# Side-chain changes in a minibinder for a Campylobacter reductase

A glutamate in a target loop marked this site, its negative charge set among methionines and aromatic rings. The target was the NADPH-dependent 7-cyano-7-deazaguanine reductase of Campylobacter jejuni subsp. jejuni serotype O:23/36, and the binder was a helical protein of 72 residues. Every structure and binding effect described here was predicted by computation, not measured.

Target sequence: MRYGEKEIKEFDVENMEIWPNDAKNDYIIKITLPEFMCCCPRSGYPDFATIYLEYMPDKFVVELKAIKLYINTFMYRNVSHEASINEIYNTLKDKLKPKWIKVVGDFNPRGNVHTVIECRSDMVVPK

Starting binder: PYRLKSGRYTLMEAIAELHRYREAGNWDEVRELAREMDEEDYEVFLEEYGRKVSPESAEQMRRALEKVLAER

The predicted pose of the binder on its target:
């Protein structure tokens, strides 16, 4: 296992580095991860996306290298567009416990289909 | 599907492997795989890499591989 490869493959969400949020004001952190990759569960073909993470921190903020390592673990995963974005959303929501969080996966077109998946902690399900 | 001259990789397999190596910082491995590409493979790879990943990433890859291709 090569140096950088080992760090990604052995990344554990339990050890994702977070920092105290000492700010007194409410604010939104926006992080763009433009080169997300996962692989099609059926074919193994790579699917690329831009991940847009937005959150209003409560007690914690995520360390930027840690979020990049976490996202890069998906390069070795066979997972659907919907499953990957939902997993990322739930993982970050549970780890950061933010006042508000949104994760968007904007997948590069595949054939004639363009998929954008949005998870938000403030989503209202229509009745 | 497009296959590199070596027969070892389809284009999409090569794109996935090069992206993994690049993100892990394994530039020696990027160059090793690139040595399996002839001129046609290289042009097809960079065009598709730019479409699948980004034009910026394709340009970075082009610059990183200039020496490998010049050695042909």
């Amino acid at each position: 296992m090569r140096y950088g490869e080992k760090e990604i493959k052995e990344f554990d969400v339990e050890n994702m580095e977070i920092w105290p949020n000492d700010a007194k004001n409410d604010y939104i952190i926006k992080i763009t991860l433009p080169e997300f990759m996962c692989c099609c569960p059926r074919s193994g073909y790579p699917d690329f996306a831009t991940i847009y993470l937005e959150y209003m921190p409560d007690k914690f903020v995520v360390e930027l290298k840690a979020i990049k390592l976490y996202i890069n673990t998906f390069m070795y995963r066979n997972v659907s567009h919907e499953a990957s974005i939902n997993e990322i959303y739930n993982t970050l929501k549970d780890k950061l416990k933010p006042k508000w969080i949104k994760v968007v996966g904007d997948f590069n077109p595949r054939g004639n289909v363009h998929t954008v998946i949005e998870c938000r902690s403030d989503m209202v399900v229509p009745k | 599907p497009y296959r590199l001259k070596s027969g070892r990789y389809t284009l999409m397999e090569a794109i996935a492997e090069l992206h993994r190596y690049r993100e892990a910082g394994n530039w020696d491995e990027v160059r090793e795989l690139a040595r399996e590409m002839d001129e046609e493979d290289y042009e097809v790879f960079l065009e598709e890499y730019g479409r699948k990943v980004s034009p910026e990433s394709a340009e970075q890859m082009r610059r990183a591989l200039e020496k490998v291709l010049a050695e042909r």

The binder's first helix supplied much of the interface, reaching target Tyr45, Pro46 and Phe48 on one side and Met75 and Tyr76 on the other. The target's loop glutamate, Glu35, was met by binder His19, Arg22, Glu23, Val53 and Ser57. Each step was compared with its parent, the best design up to that point.

## 1. Arg20 to Gly

Changing Arg20 to Gly made predicted binding far weaker. From the first helix, the arginine had rested against target Met37, Met75 and Tyr76 and hydrogen-bonded to the Met75 backbone. The glycine variant could not be placed reliably on the target. Glycine removed the side chain and may also have loosened the helix. The starting design remained the parent.

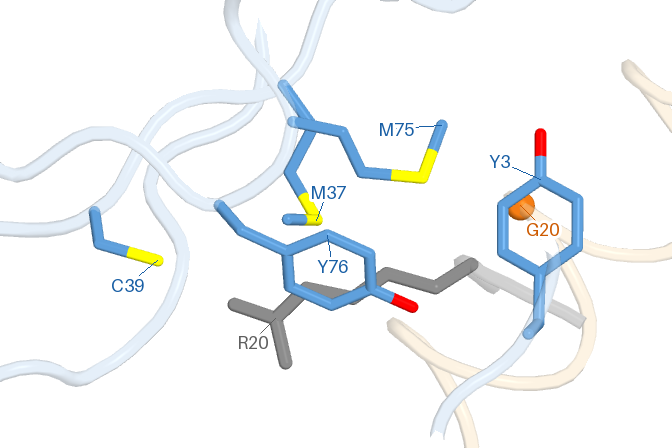
Arg20 to Gly near target Met37, Met75 and Tyr76, with the old side chain in gray, the new residue in orange and the target's residues in blue. Only one of the repeated predictions is pictured each time, with dashes for its possible hydrogen bonds; only those that persist from model to model count as bonds in the text.

## 2. Glu23 to Val and Lys52 to Arg

With Glu23 changed to Val and Lys52 to Arg, the design ranked far higher and became the parent. Glu23, in the first helix, had held its negative charge near target Glu35. Valine kept the contact with target Met75 and plausibly relieved that repulsion. In the third helix, Arg52 reproduced the lysine's contact with target Phe48 and its backbone hydrogen bond to target Asn108. Binder Glu29 let go of target Arg2, and binder Val53 of Glu35. The gain could not be assigned to either change alone.

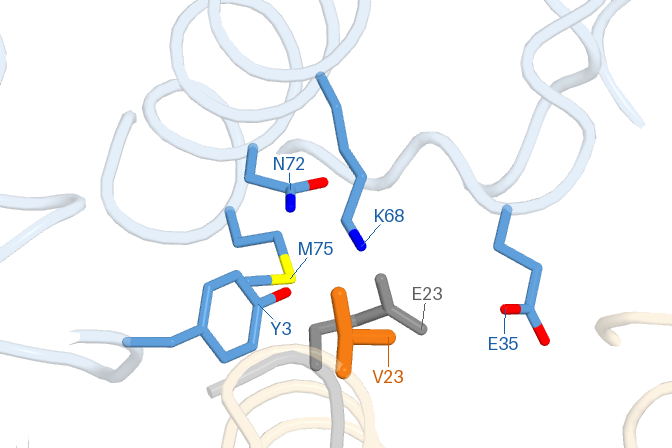
Glu23 to Val, with target Glu35, Lys68, Asn72 and Met75.

## 3. Arg20 to Lys

Arg20 to Lys was predicted to be tolerated, ranking about level with the parent, which was kept. Lysine still lay against target Met37, Met75 and Tyr76 but lacked the hydrogen bond to the Met75 backbone. Elsewhere, binder Arg52 gained a hydrogen bond to target Tyr45, and binder Ala16 left Met37. The arginine's hydrogen bond thus seemed dispensable when a long, positive side chain remained.

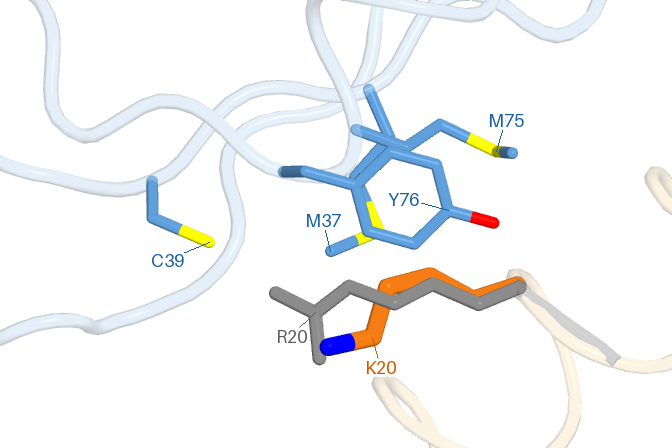
Arg20 to Lys beside target Met37, Cys39, Met75 and Tyr76.

## 4. Arg20 to Met and Ser57 to Trp

Together, Arg20 to Met and Ser57 to Trp were predicted to diminish binding sharply, and neither was kept. Methionine touched the same target residues as arginine, without the charge or hydrogen bond. In the fourth helix, the serine's hydrogen bond to target Glu35 gave way to a bulky ring against target Pro34 and Glu35. Either loss of polar character could have been responsible.

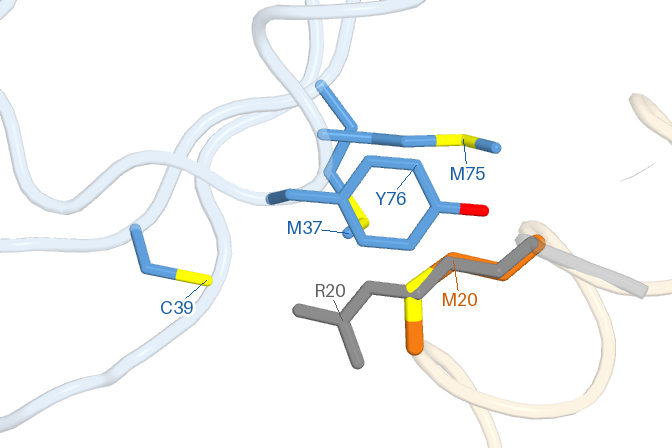
Arg20 to Met, shown with target Met37, Met75 and Tyr76.

## 5. His19 to Phe and Arg20 to Phe

Changing both His19 and Arg20 to Phe left the design far less likely to bind, by the model, so the parent stayed. Phe19 kept the histidine's neighbors and added target Met75, but could not hydrogen-bond to the backbone of target Glu35. Phe20 left target Met37 and reached target Glu5 and Ile8. Binder Ser57 also lost its bond to Glu35. New backbone hydrogen bonds from binder Ala16 and Glu17 to target Tyr76 apparently did not compensate.

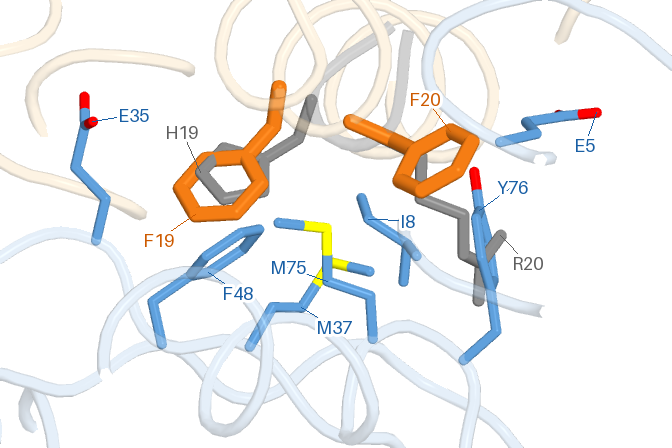
His19 to Phe and Arg20 to Phe among target Glu5, Ile8, Glu35, Met37, Phe48, Met75 and Tyr76.

## 6. Val23 to Phe

Val23 to Phe ranked far lower and was dropped. The ring kept the contact with target Met75 and extended to target Glu35, while binder Tyr21 and Glu29 picked up target Arg2. Added contact did not make a better design, perhaps because a large nonpolar group crowded a carboxylate that needed water or polar partners.

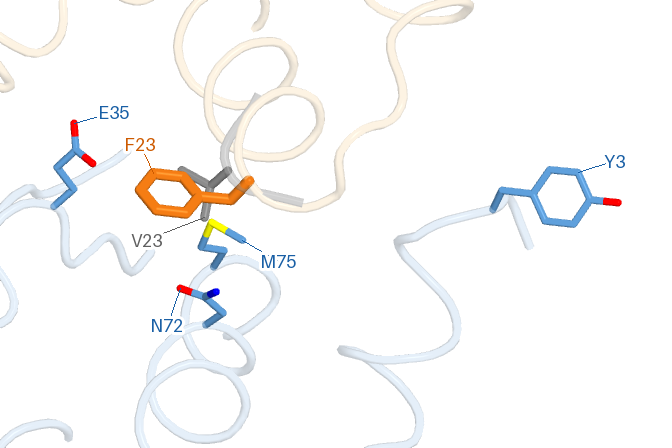
Val23 to Phe next to target Glu35, Asn72 and Met75.

## 7. Ser54 to Thr

Ser54 to Thr was predicted to boost binding, and this design became the parent. The serine, in the loop before the fourth helix, had made no consistent contact with the target. Threonine settled against target Pro34 and Glu35, with both backbone and side-chain hydrogen bonding to the glutamate. Its extra methyl group probably added packing and helped orient the hydroxyl. Binder Val23 also reached target Asn72, and binder Asn26 and Glu29 touched target Arg2, although binder Arg52 and Val53 lost their backbone bonds to target Asn108.

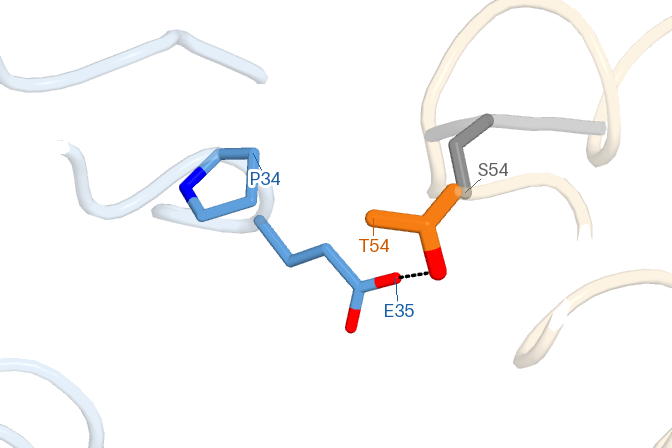
Ser54 to Thr by target Pro34 and Glu35, with the old binder laid onto the new pose.

## 8. Arg51 to Lys

Predicted binding was about the same after Arg51 was changed to Lys, and the parent was retained. Both residues, in the third helix, made a backbone hydrogen bond to target Asn108. A main-chain contact would be expected to survive an exchange between such similar side chains.

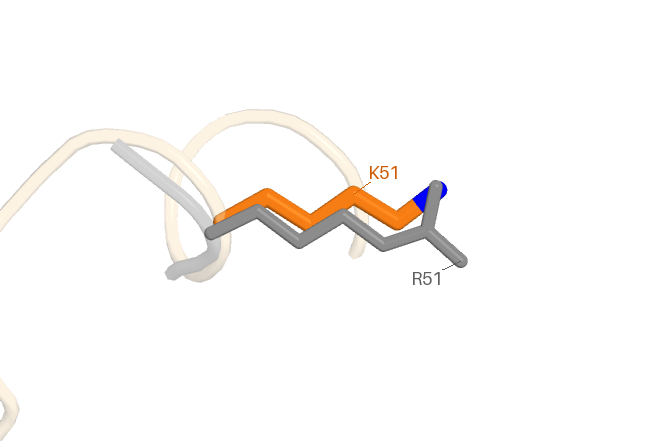
Arg51 to Lys, with no target residue near enough to be drawn.

## 9. Arg52 to Trp

Arg52 to Trp was predicted to be damaging and was not carried forward. Tryptophan lay against target Phe48, as arginine had, so the contacts did not explain the decline. The arginine's charge or flexibility may have mattered.

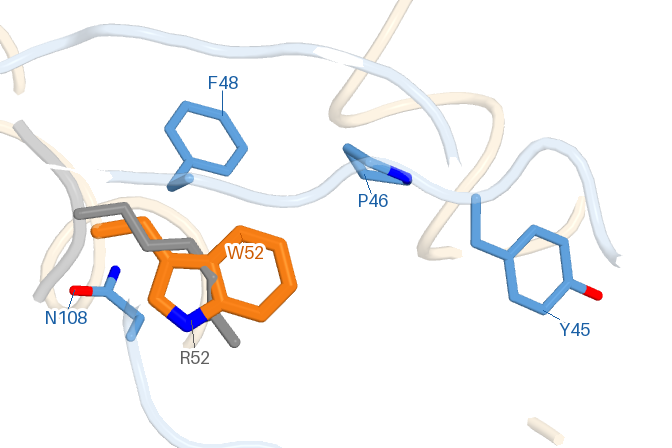
Arg52 to Trp near target Tyr45, Pro46, Phe48 and Asn108.

## 10. Arg20 to Phe and Val23 to Glu

The combination of Arg20 to Phe and Val23 to Glu gave much weaker predicted binding and was set aside. Phe20 lost target Met37 and the bond to target Met75, spreading toward target Glu5, Ile8 and Lys9. Glu23 formed a salt bridge with target Lys68 and a hydrogen bond to target Asn72, but again brought negative charge near target Glu35. This step did not separate the effects of the ring and the acid.

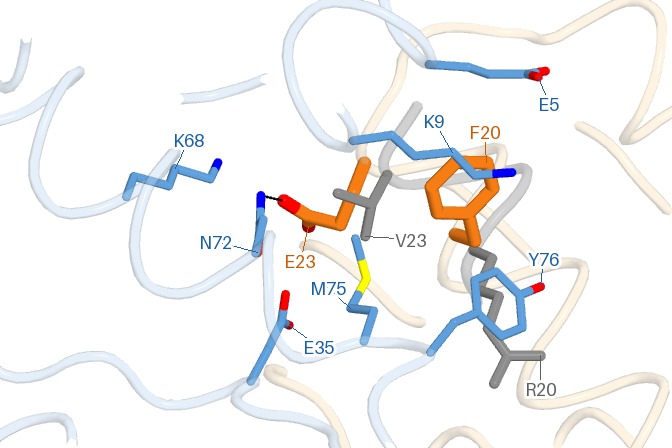
Arg20 to Phe and Val23 to Glu, with target Glu5, Glu35, Lys68, Asn72, Met75 and Tyr76.

## 11. Arg20 to Tyr

With Arg20 changed to Tyr, the design ranked lower, and the parent stood. Tyrosine touched target Glu5, Met75 and Tyr76 but gave up Met37 and the bond to the Met75 backbone. Binder Glu29 also lost a salt bridge to target Arg2. A rigid, neutral ring appeared to be a poor substitute for a flexible, charged chain.

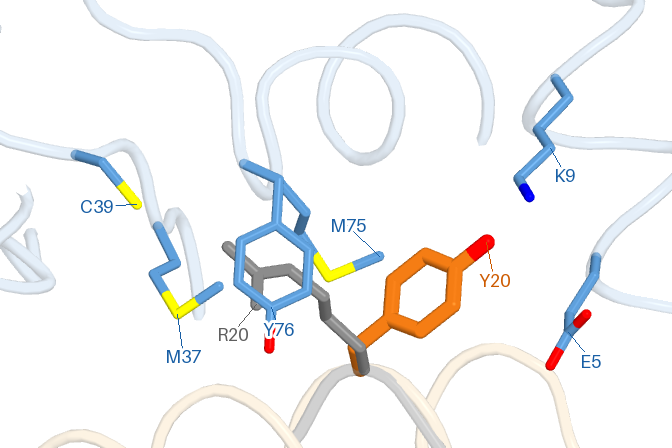
Arg20 to Tyr among target Glu5, Met37, Met75 and Tyr76.

## 12. Arg52 to Phe and Ser57 to Arg

Arg52 to Phe with Ser57 to Arg was predicted to be highly damaging, and both were discarded. Phe52 stayed on target Phe48 and added target Asn108. Arg57 touched target Glu35 but, despite its opposite charge, formed no salt bridge to replace the serine's hydrogen bond. Binder Thr54 also lost its hold on Glu35, which suggested that the pair had disturbed the polar contacts around the glutamate.

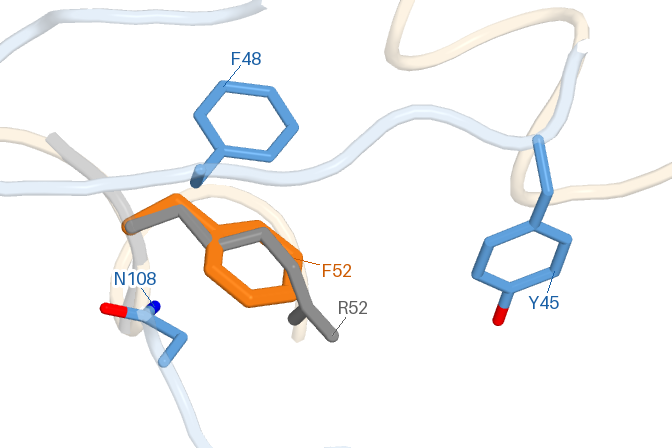
Arg52 to Phe beside target Tyr45, Phe48 and Asn108.

## 13. Arg20 to Phe

On its own, Arg20 to Phe made the design far less likely to bind, by the model, and arginine was kept. The ring met target Glu5, Met75 and Tyr76, losing Met37 and the bond to the Met75 backbone. This change may therefore have explained much of the decline in steps 5 and 10. Tyrosine had cost less with similar contacts, possibly because its hydroxyl better suited the nearby Glu5.

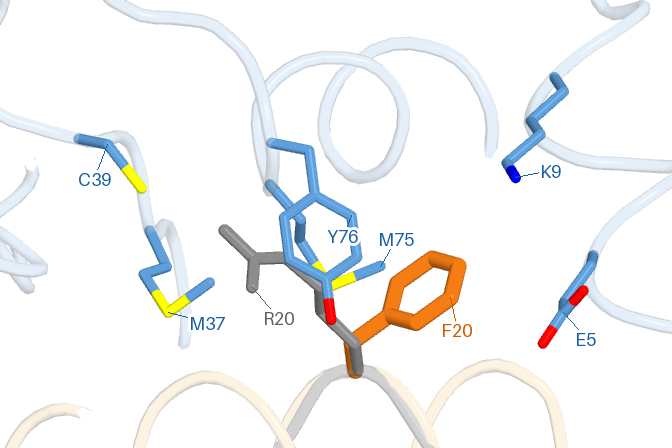
Arg20 to Phe near target Glu5, Met37, Met75 and Tyr76.

## 14. His19 to Glu and Glu29 to Ala

Predicted binding weakened when His19 was changed to Glu and Glu29 to Ala, so neither was adopted. Glu19 still touched target Met37 and Phe48, but traded the hydrogen bond to the backbone of target Glu35 for a like charge beside that residue. In the second helix, Ala29 gave up the packing and salt bridge with target Arg2. Either electrostatic change could have contributed.

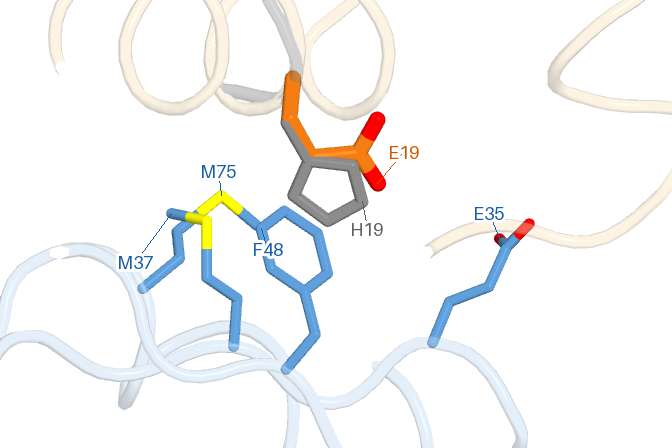
His19 to Glu, with target Glu35, Met37, Phe48 and Met75.

## 15. Ala24 to Thr

Ala24 to Thr left the ranking essentially unchanged and did not replace the parent. Near the end of the first helix, threonine kept the alanine's contact with target Glu5 and added target Gly4, while binder Val23 lost target Asn72. This edge of the interface seemed to have room for a slightly larger residue without rewarding it.

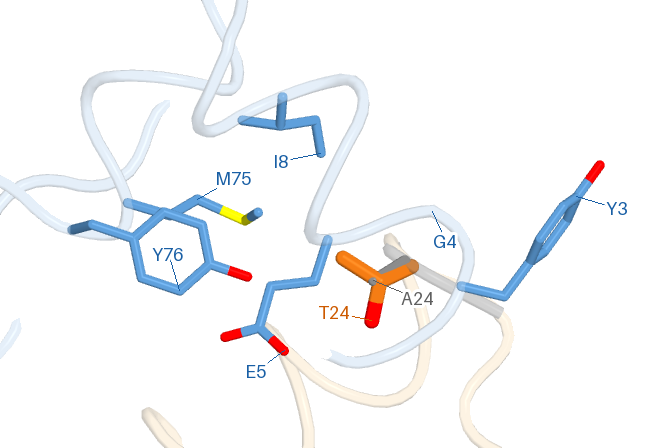
Ala24 to Thr by target Tyr3, Gly4, Glu5 and Ile8.

## 16. Arg20 to Asp and Thr54 to Ile

The design carrying Arg20 to Asp and Thr54 to Ile ranked far lower and was not kept. The short, negative aspartate hydrogen-bonded to target Tyr76 but no longer reached target Met37. Isoleucine, branched like threonine but lacking its hydroxyl, lost the bonds to target Glu35 and only grazed target Pro34, Thr50 and Asn108. The whole binder shifted on the target, and the cost could not be divided between the changes.

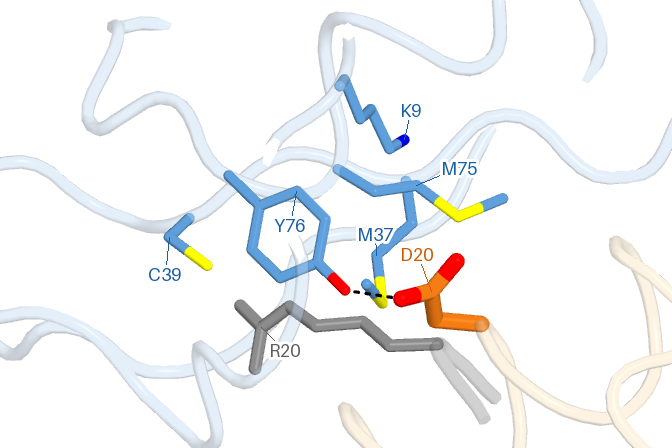
Arg20 to Asp near target Lys9, Met37, Met75 and Tyr76.

## The best design

The design from step 7 was the best overall. It carried Glu23 to Val, Lys52 to Arg and Ser54 to Thr, ranked far higher than the start, and had a confidently predicted interface.

Final binder: PYRLKSGRYTLMEAIAELHRYRVAGNWDEVRELAREMDEEDYEVFLEEYGRRVTPESAEQMRRALEKVLAER

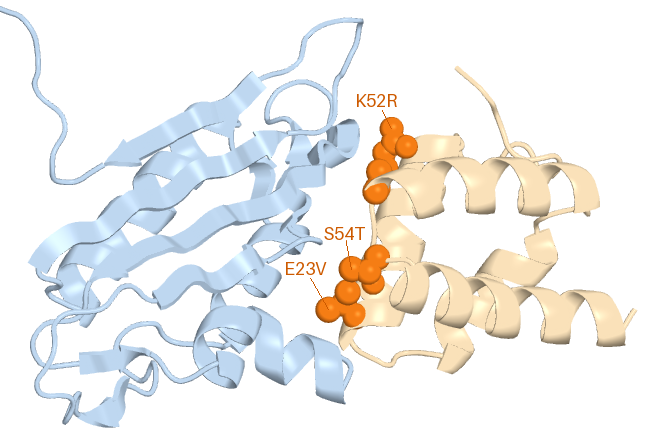
The final complex, with the target in pale blue, the binder in pale orange and the side chains that differ from the start as orange spheres.

## What this target wants from a binder

The predictions favored polar partners around target Glu35: binder His19 bonded to its backbone, Arg22 paired with its charge, and the small hydroxyl residues Thr54 and Ser57 supplied hydrogen bonds. Of these, only position 54 was changed in isolation. Nearby, the best designs had a small, neutral valine at position 23.

At binder position 20, the model preferred a long, flexible, positive side chain, arginine or lysine, across target Met37, Met75 and Tyr76. At position 52, against target Phe48, it preferred arginine to tryptophan. Binder Met12, Ile15, Ala16 and Tyr49 provided nonpolar packing around target Pro46 and Phe48 but were never varied, while positions 24 and 51 tolerated modest changes.

The predictions argued against glycine or an aromatic ring at binder position 20 and bulky rings at 23 or 52. Less certainly, because the evidence came from paired changes, they also disfavored acids at 19, 20 or 23, large residues at 57, and loss of the hydroxyl at 54.